Engineer: The target is succinyl-CoA--3-ketoacid-CoA transferase, or one domain of it: MDVIVMGALQVNGRGDYAGWSNPARGLDLVGNIGGSMDLCAGAKKLFITMEHTTNDGQPKIVNELSYPATTKGKVNMIFTDLAVLEVTPQGLLLREVYPGLTPEDIQSVTEPKLIVSPDLTEIEL

The starting 63-residue minibinder is: DRVTLYRVIIRLLRKLKRAGGLRVYFDFRDPDGNPVRALDGDNEDEMDRAINAVRALVERALQ

Predicted starting complex, target first:
């Protein structure tokens, strides 16, 4: 695979992610417990899509995952309803923001410290 | 906001389709837990099906 696009429960600043820990999904699909890990290991790029915060407003981009990692160090980009971020060796690079929001607004709902792109733009919706 | 997320996803998938020649795997679920995905080597029809599935989620959410 050149690109894998997946949802996640959490992502951190190092490109680790925790996927859906749904036993029915894993148990109902023989081989799928290992399938997501195999696909991610072979992919050139891994993009995560998810809401930026939980229903109660807690960050999903976190310093340390609170669930077992599905993969480590493989996430390249994170797309949320509020922001587009790139995972770099220096940290999370904030590339796009929801129209009208500032980098400080995004930081307030993101645990890892963000690096603001010099080419920061607004998400075109 | 989930509608906004779906629109961001549609934009992403359209960019990947426009780039061309990419094998893309997409694994996404709707609010009812049903899979919304395209497993594709570089097939534009599968990319269009994935995009249209997410567009349907947007339309349903706006009702």
């Amino acid at each position: 695979m050149d690109v894998i696009v997946m949802g996640a429960l959490q992502v951190n600043g190092r490109g680790d992610y925790a996927g859906w820990s749904n036993p029915a999904r894993g148990l109902d699909l023989v081989g799928n417990i290992g399938g997501s890990m195999d696909l991610c290991a072979g992919a050139k790029k891994l993009f995560i899509t998810m809401e930026h915060t939980t229903n109660d407003g807690q960050p999903k981009i976190v310093n340390e995952l609170s669930y077992p990692a599905t993969t480590k160090g493989k996430v390249n980009m994170i797309f949320t309803d509020l922001a587009v971020l790139e995972v770099t060796p220096q940290g999370l690079l904030l590339r796009e923001v929801y129209p009208g929001l500032t980098p400080e607004d995004i930081q307030s709902v993101t645990e890892p410290k963000l690096i603001v792109s010099p080419d920061l733009t607004e998400i075109e919706l | 906001d989930r509608v906004t997320l779906y629109r961001v996803i549609i934009r992403l998938l359209r960019k990947l389709k426009r780039a061309g020649g990419l094998r893309v795997y997409f694994d996404f679920r709707d609010p009812d837990g049903n899979p919304v995905r395209a497993l594709d080597g570089d097939n534009e029809d599968e990319m269009d099906r994935a995009i249209n599935a997410v567009r349907a989620l947007v339309e349903r959410a706006l009702q």

Where does it sit?

Analyst: The binder's first helix lies across target F47, T49 and F79, with salt bridges from binder R2 to target E51 and binder R11 to target E96. Its first strand pairs with the target backbone at V3 and V5. All structures and binding effects here are computed and would need experimental confirmation.

Engineer: Does R11M+Y25M help or hurt?

Analyst: It is predicted to hurt. Helix residue 11 trades its salt bridge for nonpolar contact with target F79, V84 and I123. Binder M25 keeps the strand pairing, but the pose shifts and the binder's first two residues lose hydrogen bonds.

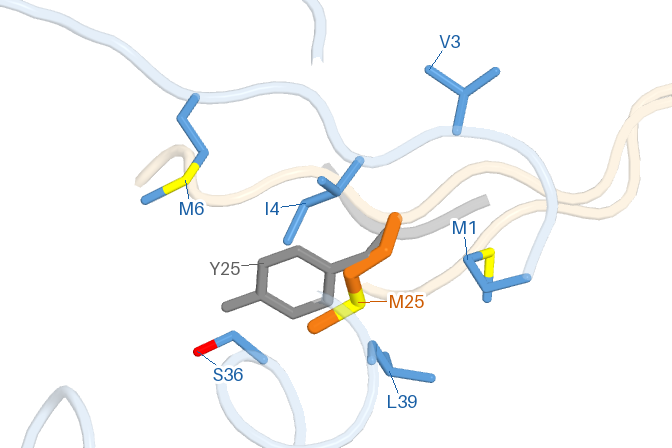
Y25M near target M1, I4 and L39, with the old side chain gray, the new one orange and target residues blue. Here and below, any dashes link polar atoms that lie close in one sampled model; the text follows the consensus of the predictions, so the two can differ.

Engineer: In which direction does L12W+F26M push binding?

Analyst: Sharply downward, in the prediction. Binder L12 nestles among target V5, F47 and F79. Tryptophan, perhaps too bulky, loses the first two and reaches target M77 instead. Binder M26 still meets target V5.

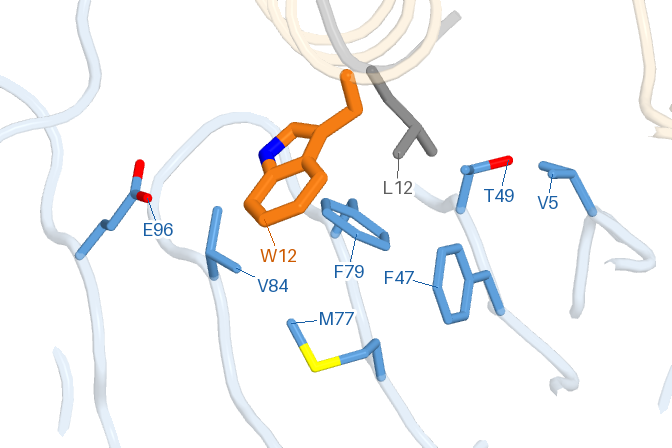
L12W with target V5, F47, M77 and F79.

Engineer: What happens to binding in the L5N+R11N variant?

Analyst: It likely drops steeply. Polar N5 on the binder helix hydrogen-bonds to the target E51 backbone but gives up leucine's packing against target M50 and T80. Binder N11 loses the salt bridge, and the pose moves.

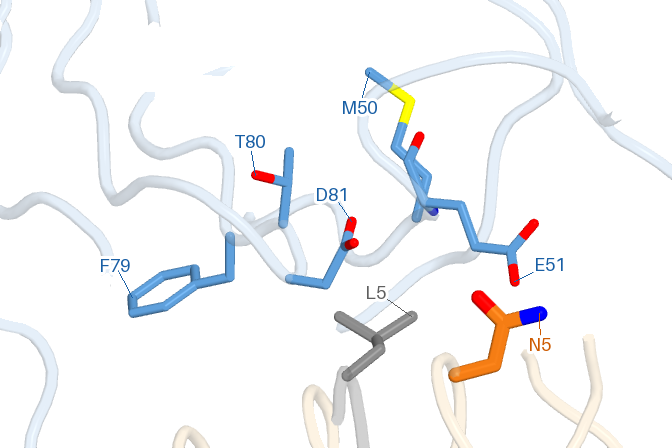
L5N with target M50, E51 and T80.

Engineer: Does V8F+F28Y outperform the running best?

Analyst: No, it is predicted to underperform badly. Helix residue 8 extends from target F79 to V84 and I123, while strand residue 28 still only grazes the target. These contacts don't explain the decline.

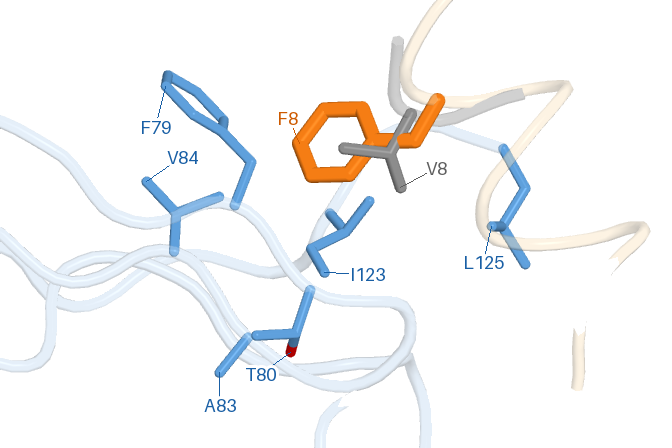
V8F with target F79, V84 and I123.

Engineer: Is L5A+L16F neutral for binding?

Analyst: No, it's modelled as very detrimental. Binder A5 is too short to replace leucine's packing and merely brushes target E51. That loss may outweigh the contacts F16, further along the helix, adds with target V5 and F47.

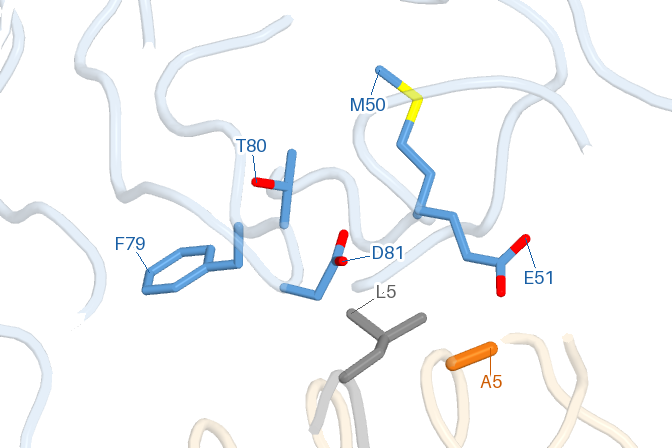
L5A with target M50, E51 and T80.

Engineer: How does I9L+V24A affect the bound state?

Analyst: It is predicted to be destabilised. Helix residue I9 rests on target T49, whereas leucine, branched differently, hardly reaches it. Shortening strand residue 24 trims contacts that were already faint.

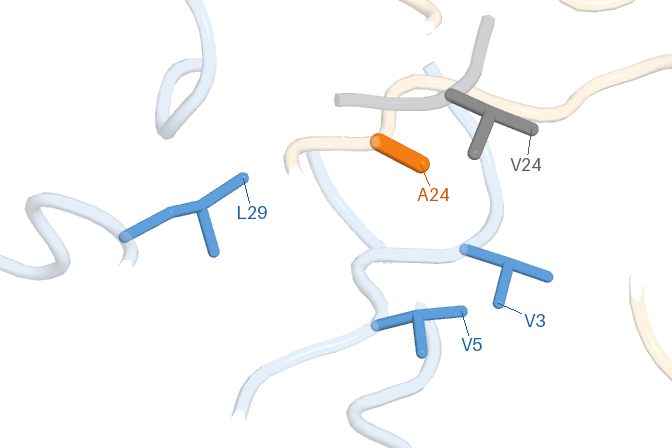
V24A near target V3 and V5, with the old binder laid onto the new pose.

Engineer: Does L5F+L12I help or hurt?

Analyst: It hurts, by the prediction. Binder F5 exchanges target T80 for T49, and binder I12 keeps only target F79. Both remain hydrophobic, which suggests shape matters too.

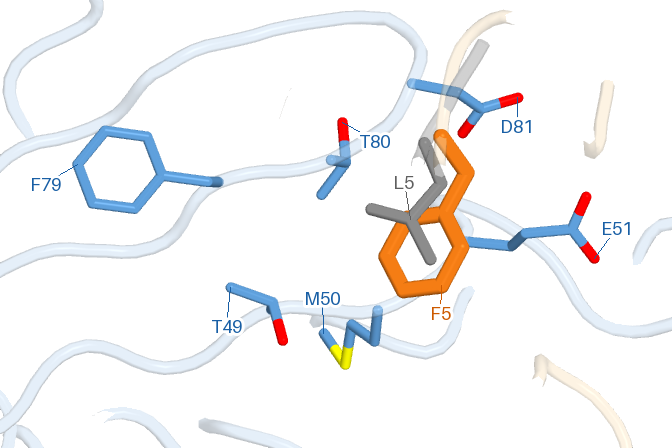
L5F with target T49, M50, E51 and T80.

Engineer: Which way does R11L+K15F push binding?

Analyst: Downward, as computed. Both new helix side chains find nonpolar partners, L11 at target F79, V84 and I123, and F15 at target F47, M77 and F79. But the salt bridge to target E96 goes and the pose shifts, so the extra packing apparently doesn't compensate.

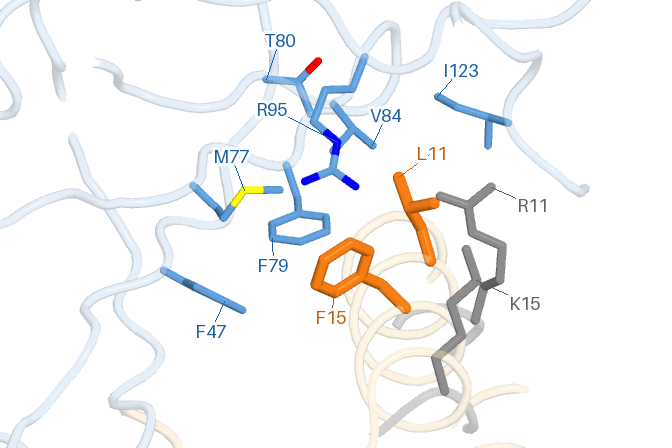
R11L+K15F with target F47, M77, F79, V84 and I123.

Engineer: What happens to binding with L12F+K15S?

Analyst: It likely goes down. Binder F12 retains all of leucine's partners, but binder L16 loses target V3, and S15 drops lysine's faint contact with target E96. Either swap could be responsible.

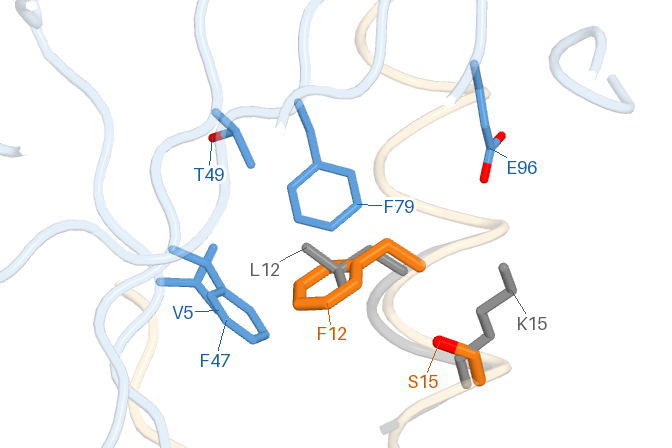
L12F+K15S with target V5, F47, F79 and E96.

Engineer: Does R11I+L12E outperform the running best?

Analyst: No, it is expected to fall far short. Binder E12 brings a charge to a hydrophobic patch, probably at a cost, and keeps only target F79. Binder I11 rests on target L125, while binder K15 takes over the salt bridge to target E96 without rescuing the variant.

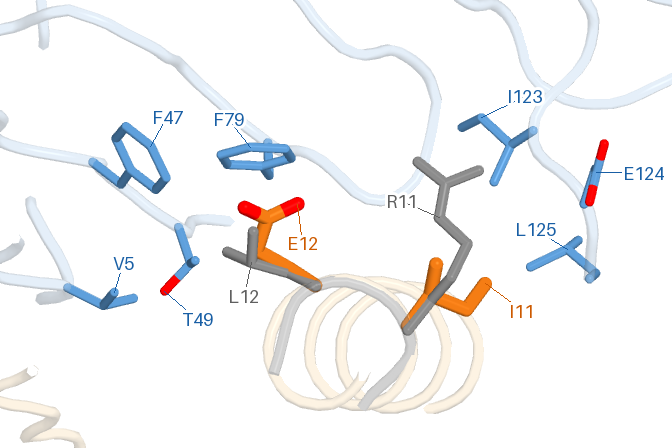
R11I+L12E with target V5, F47, F79 and L125.

Engineer: Is L22H+D27L a neutral change?

Analyst: Yes, about neutral in the prediction. Binder loop residue 22 moves from target D2 to M1 and V3, rearranging nearby hydrogen bonds. Strand residue 27 keeps its backbone bond to target V5 and adds contact with target L29 and V30, for no net gain.

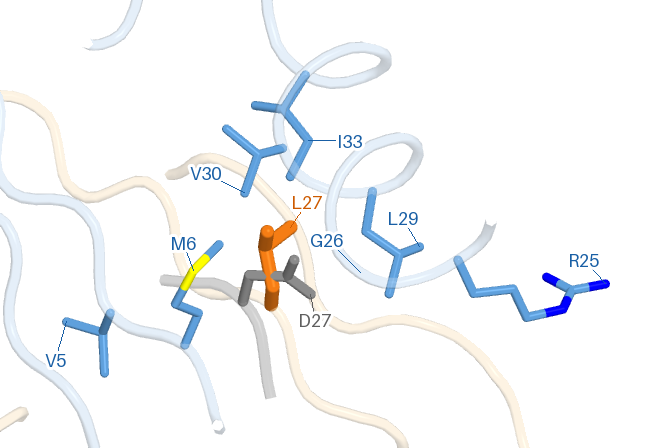
D27L with target V5, M6, L29 and V30.

Engineer: How would you characterise the impact of F26V+A53E on the bound state?

Analyst: It is essentially unaltered, as modelled. Valine on the binder strand covers target V5 as phenylalanine does, so the ring seems dispensable. Residue 53, on the binder's second helix, has no lasting target contact either way.

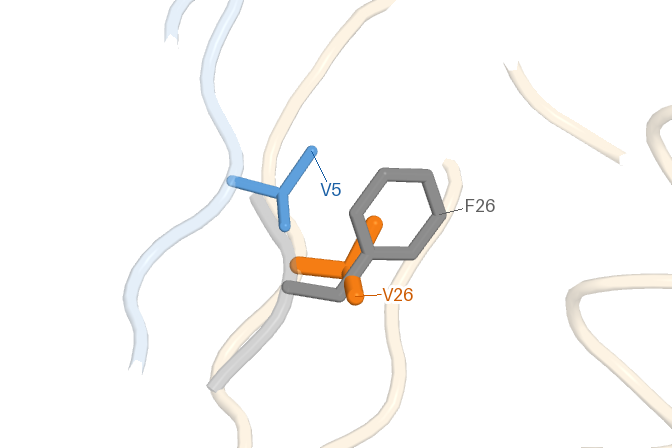
F26V with target V5.

Engineer: Does D1S+R29P help or hurt?

Analyst: It is predicted to help, and becomes the running best. Binder S1 keeps the hydrogen bond to target D81 while shedding a negative charge near that acid and target E51. Binder P29 settles against target W20, where arginine had no steady contact, and binder D27 gains a backbone bond to target G7. Less repulsion and proline's packing on an aromatic ring may both contribute.

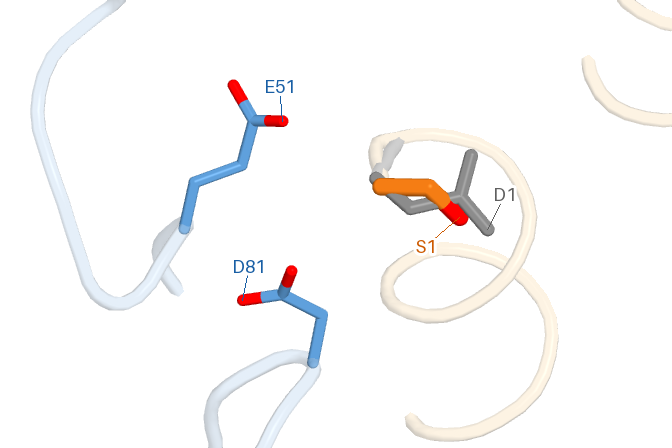
D1S with target E51 and D81.

Engineer: In which direction does V24T+D27N push binding from there?

Analyst: Downward, in the model. Binder T24 leans on target V3, and binder N27 keeps both backbone bonds while adding target L29. The contacts offer no clear reason.

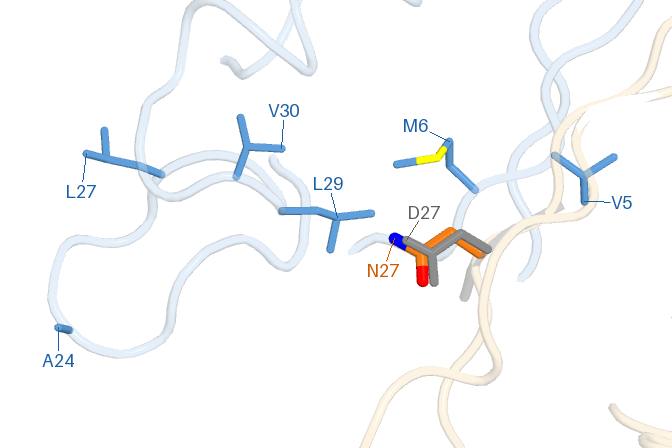
D27N with target V5, M6 and L29.

Engineer: What happens to binding in the R23N+D27E variant?

Analyst: It likely goes up, making this the running best. Binder N23 preserves arginine's contacts at the start of the strand. The longer E27 lies against target M6 and W20, binder P35 joins it at W20, and binder F28 meets target T49. That broader packing may explain the gain, despite a lost hydrogen bond from binder R2 to target E51, though neither swap is tested alone.

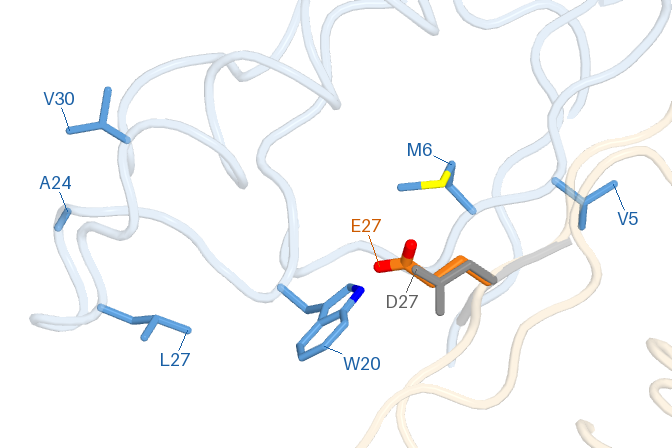
D27E with target V5, M6 and W20.

Engineer: Does L16P+E27M outperform the running best?

Analyst: No, it is predicted to do far worse, with no reliable bound arrangement to read contacts from. Proline lacks the backbone NH a helix needs, so it may disrupt the binder helix where L16 meets target V3. The effect of binder M27 can't be separated.

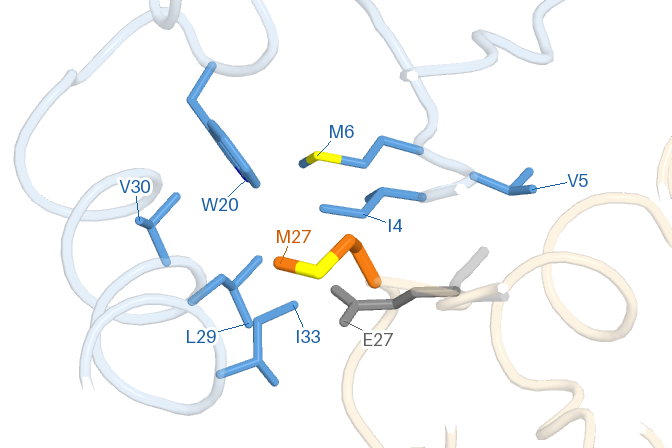
E27M with target V5, M6 and W20.

Engineer: Is R2Y+P29K neutral for binding?

Analyst: No, it's computed to be strongly detrimental. Binder Y2 makes a backbone hydrogen bond with target E51 but cannot replace the salt bridge. Binder K29 still touches target W20, yet binder E27 loses it and binder F28 leaves target T49, perhaps because proline was steadying the strand.

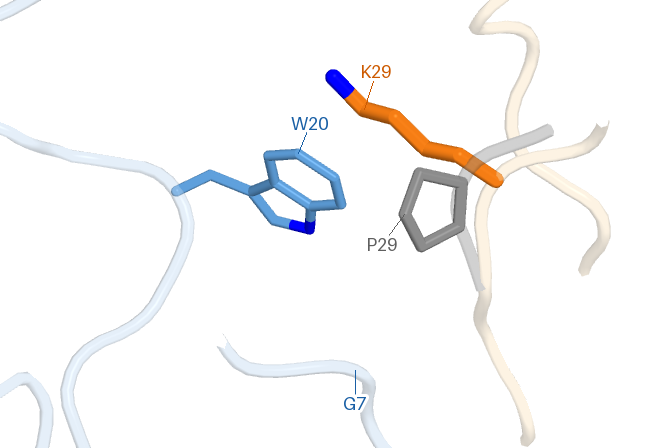
P29K with target G7 and W20.

Engineer: What does F28W+G33A do to the bound state?

Analyst: It is heavily destabilised in the prediction. Binder F28 sits against target G7 and T49, but the larger tryptophan holds neither. A33, on the binder's second strand, loses glycine's light touch on target W20. Binder P29 also leaves W20 and binder E27 loses its bond to G7, suggesting this end lifts away.

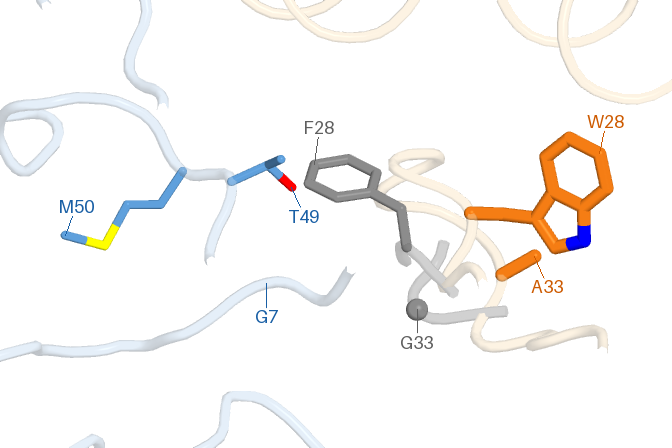
F28W+G33A with target G7, T49 and M50.

Engineer: Which design comes out best overall?

Analyst: The one carrying D1S+R23N+D27E+R29P, which has a confidently modelled interface and is predicted to bind far better than the start: SRVTLYRVIIRLLRKLKRAGGLNVYFEFPDPDGNPVRALDGDNEDEMDRAINAVRALVERALQ

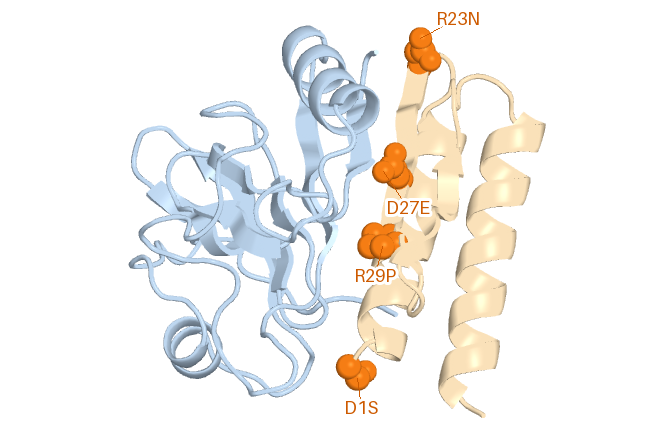
The final complex, with the target pale blue, the binder pale orange and side chains that differ from the start as orange spheres.

Engineer: So what does this target want from a binder?

Analyst: Since the swaps come in pairs, single-position preferences are inferences. On the binder helix, the predictions favor medium-sized aliphatic side chains: L5 against target M50 and T80, V8 on target F79, I9 on target T49, L12 among target V5, F47 and F79, and L16 on target V3. They also favor arginines at binder positions 2 and 11, facing target E51 and E96, and a neutral serine at position 1.

On the binder strand, they favor backbone pairing from target D2 to G7, with Y25 over target I4 and L39, F28 on target T49, and E27 and P29 against target W20. Binder position 26 appears to accept a smaller hydrophobic residue. The predictions argue against trading the salt bridges for nonpolar contact, enlarging binder positions 8, 12 or 28, shrinking position 5, and putting a charge at 12 or a proline within the helix.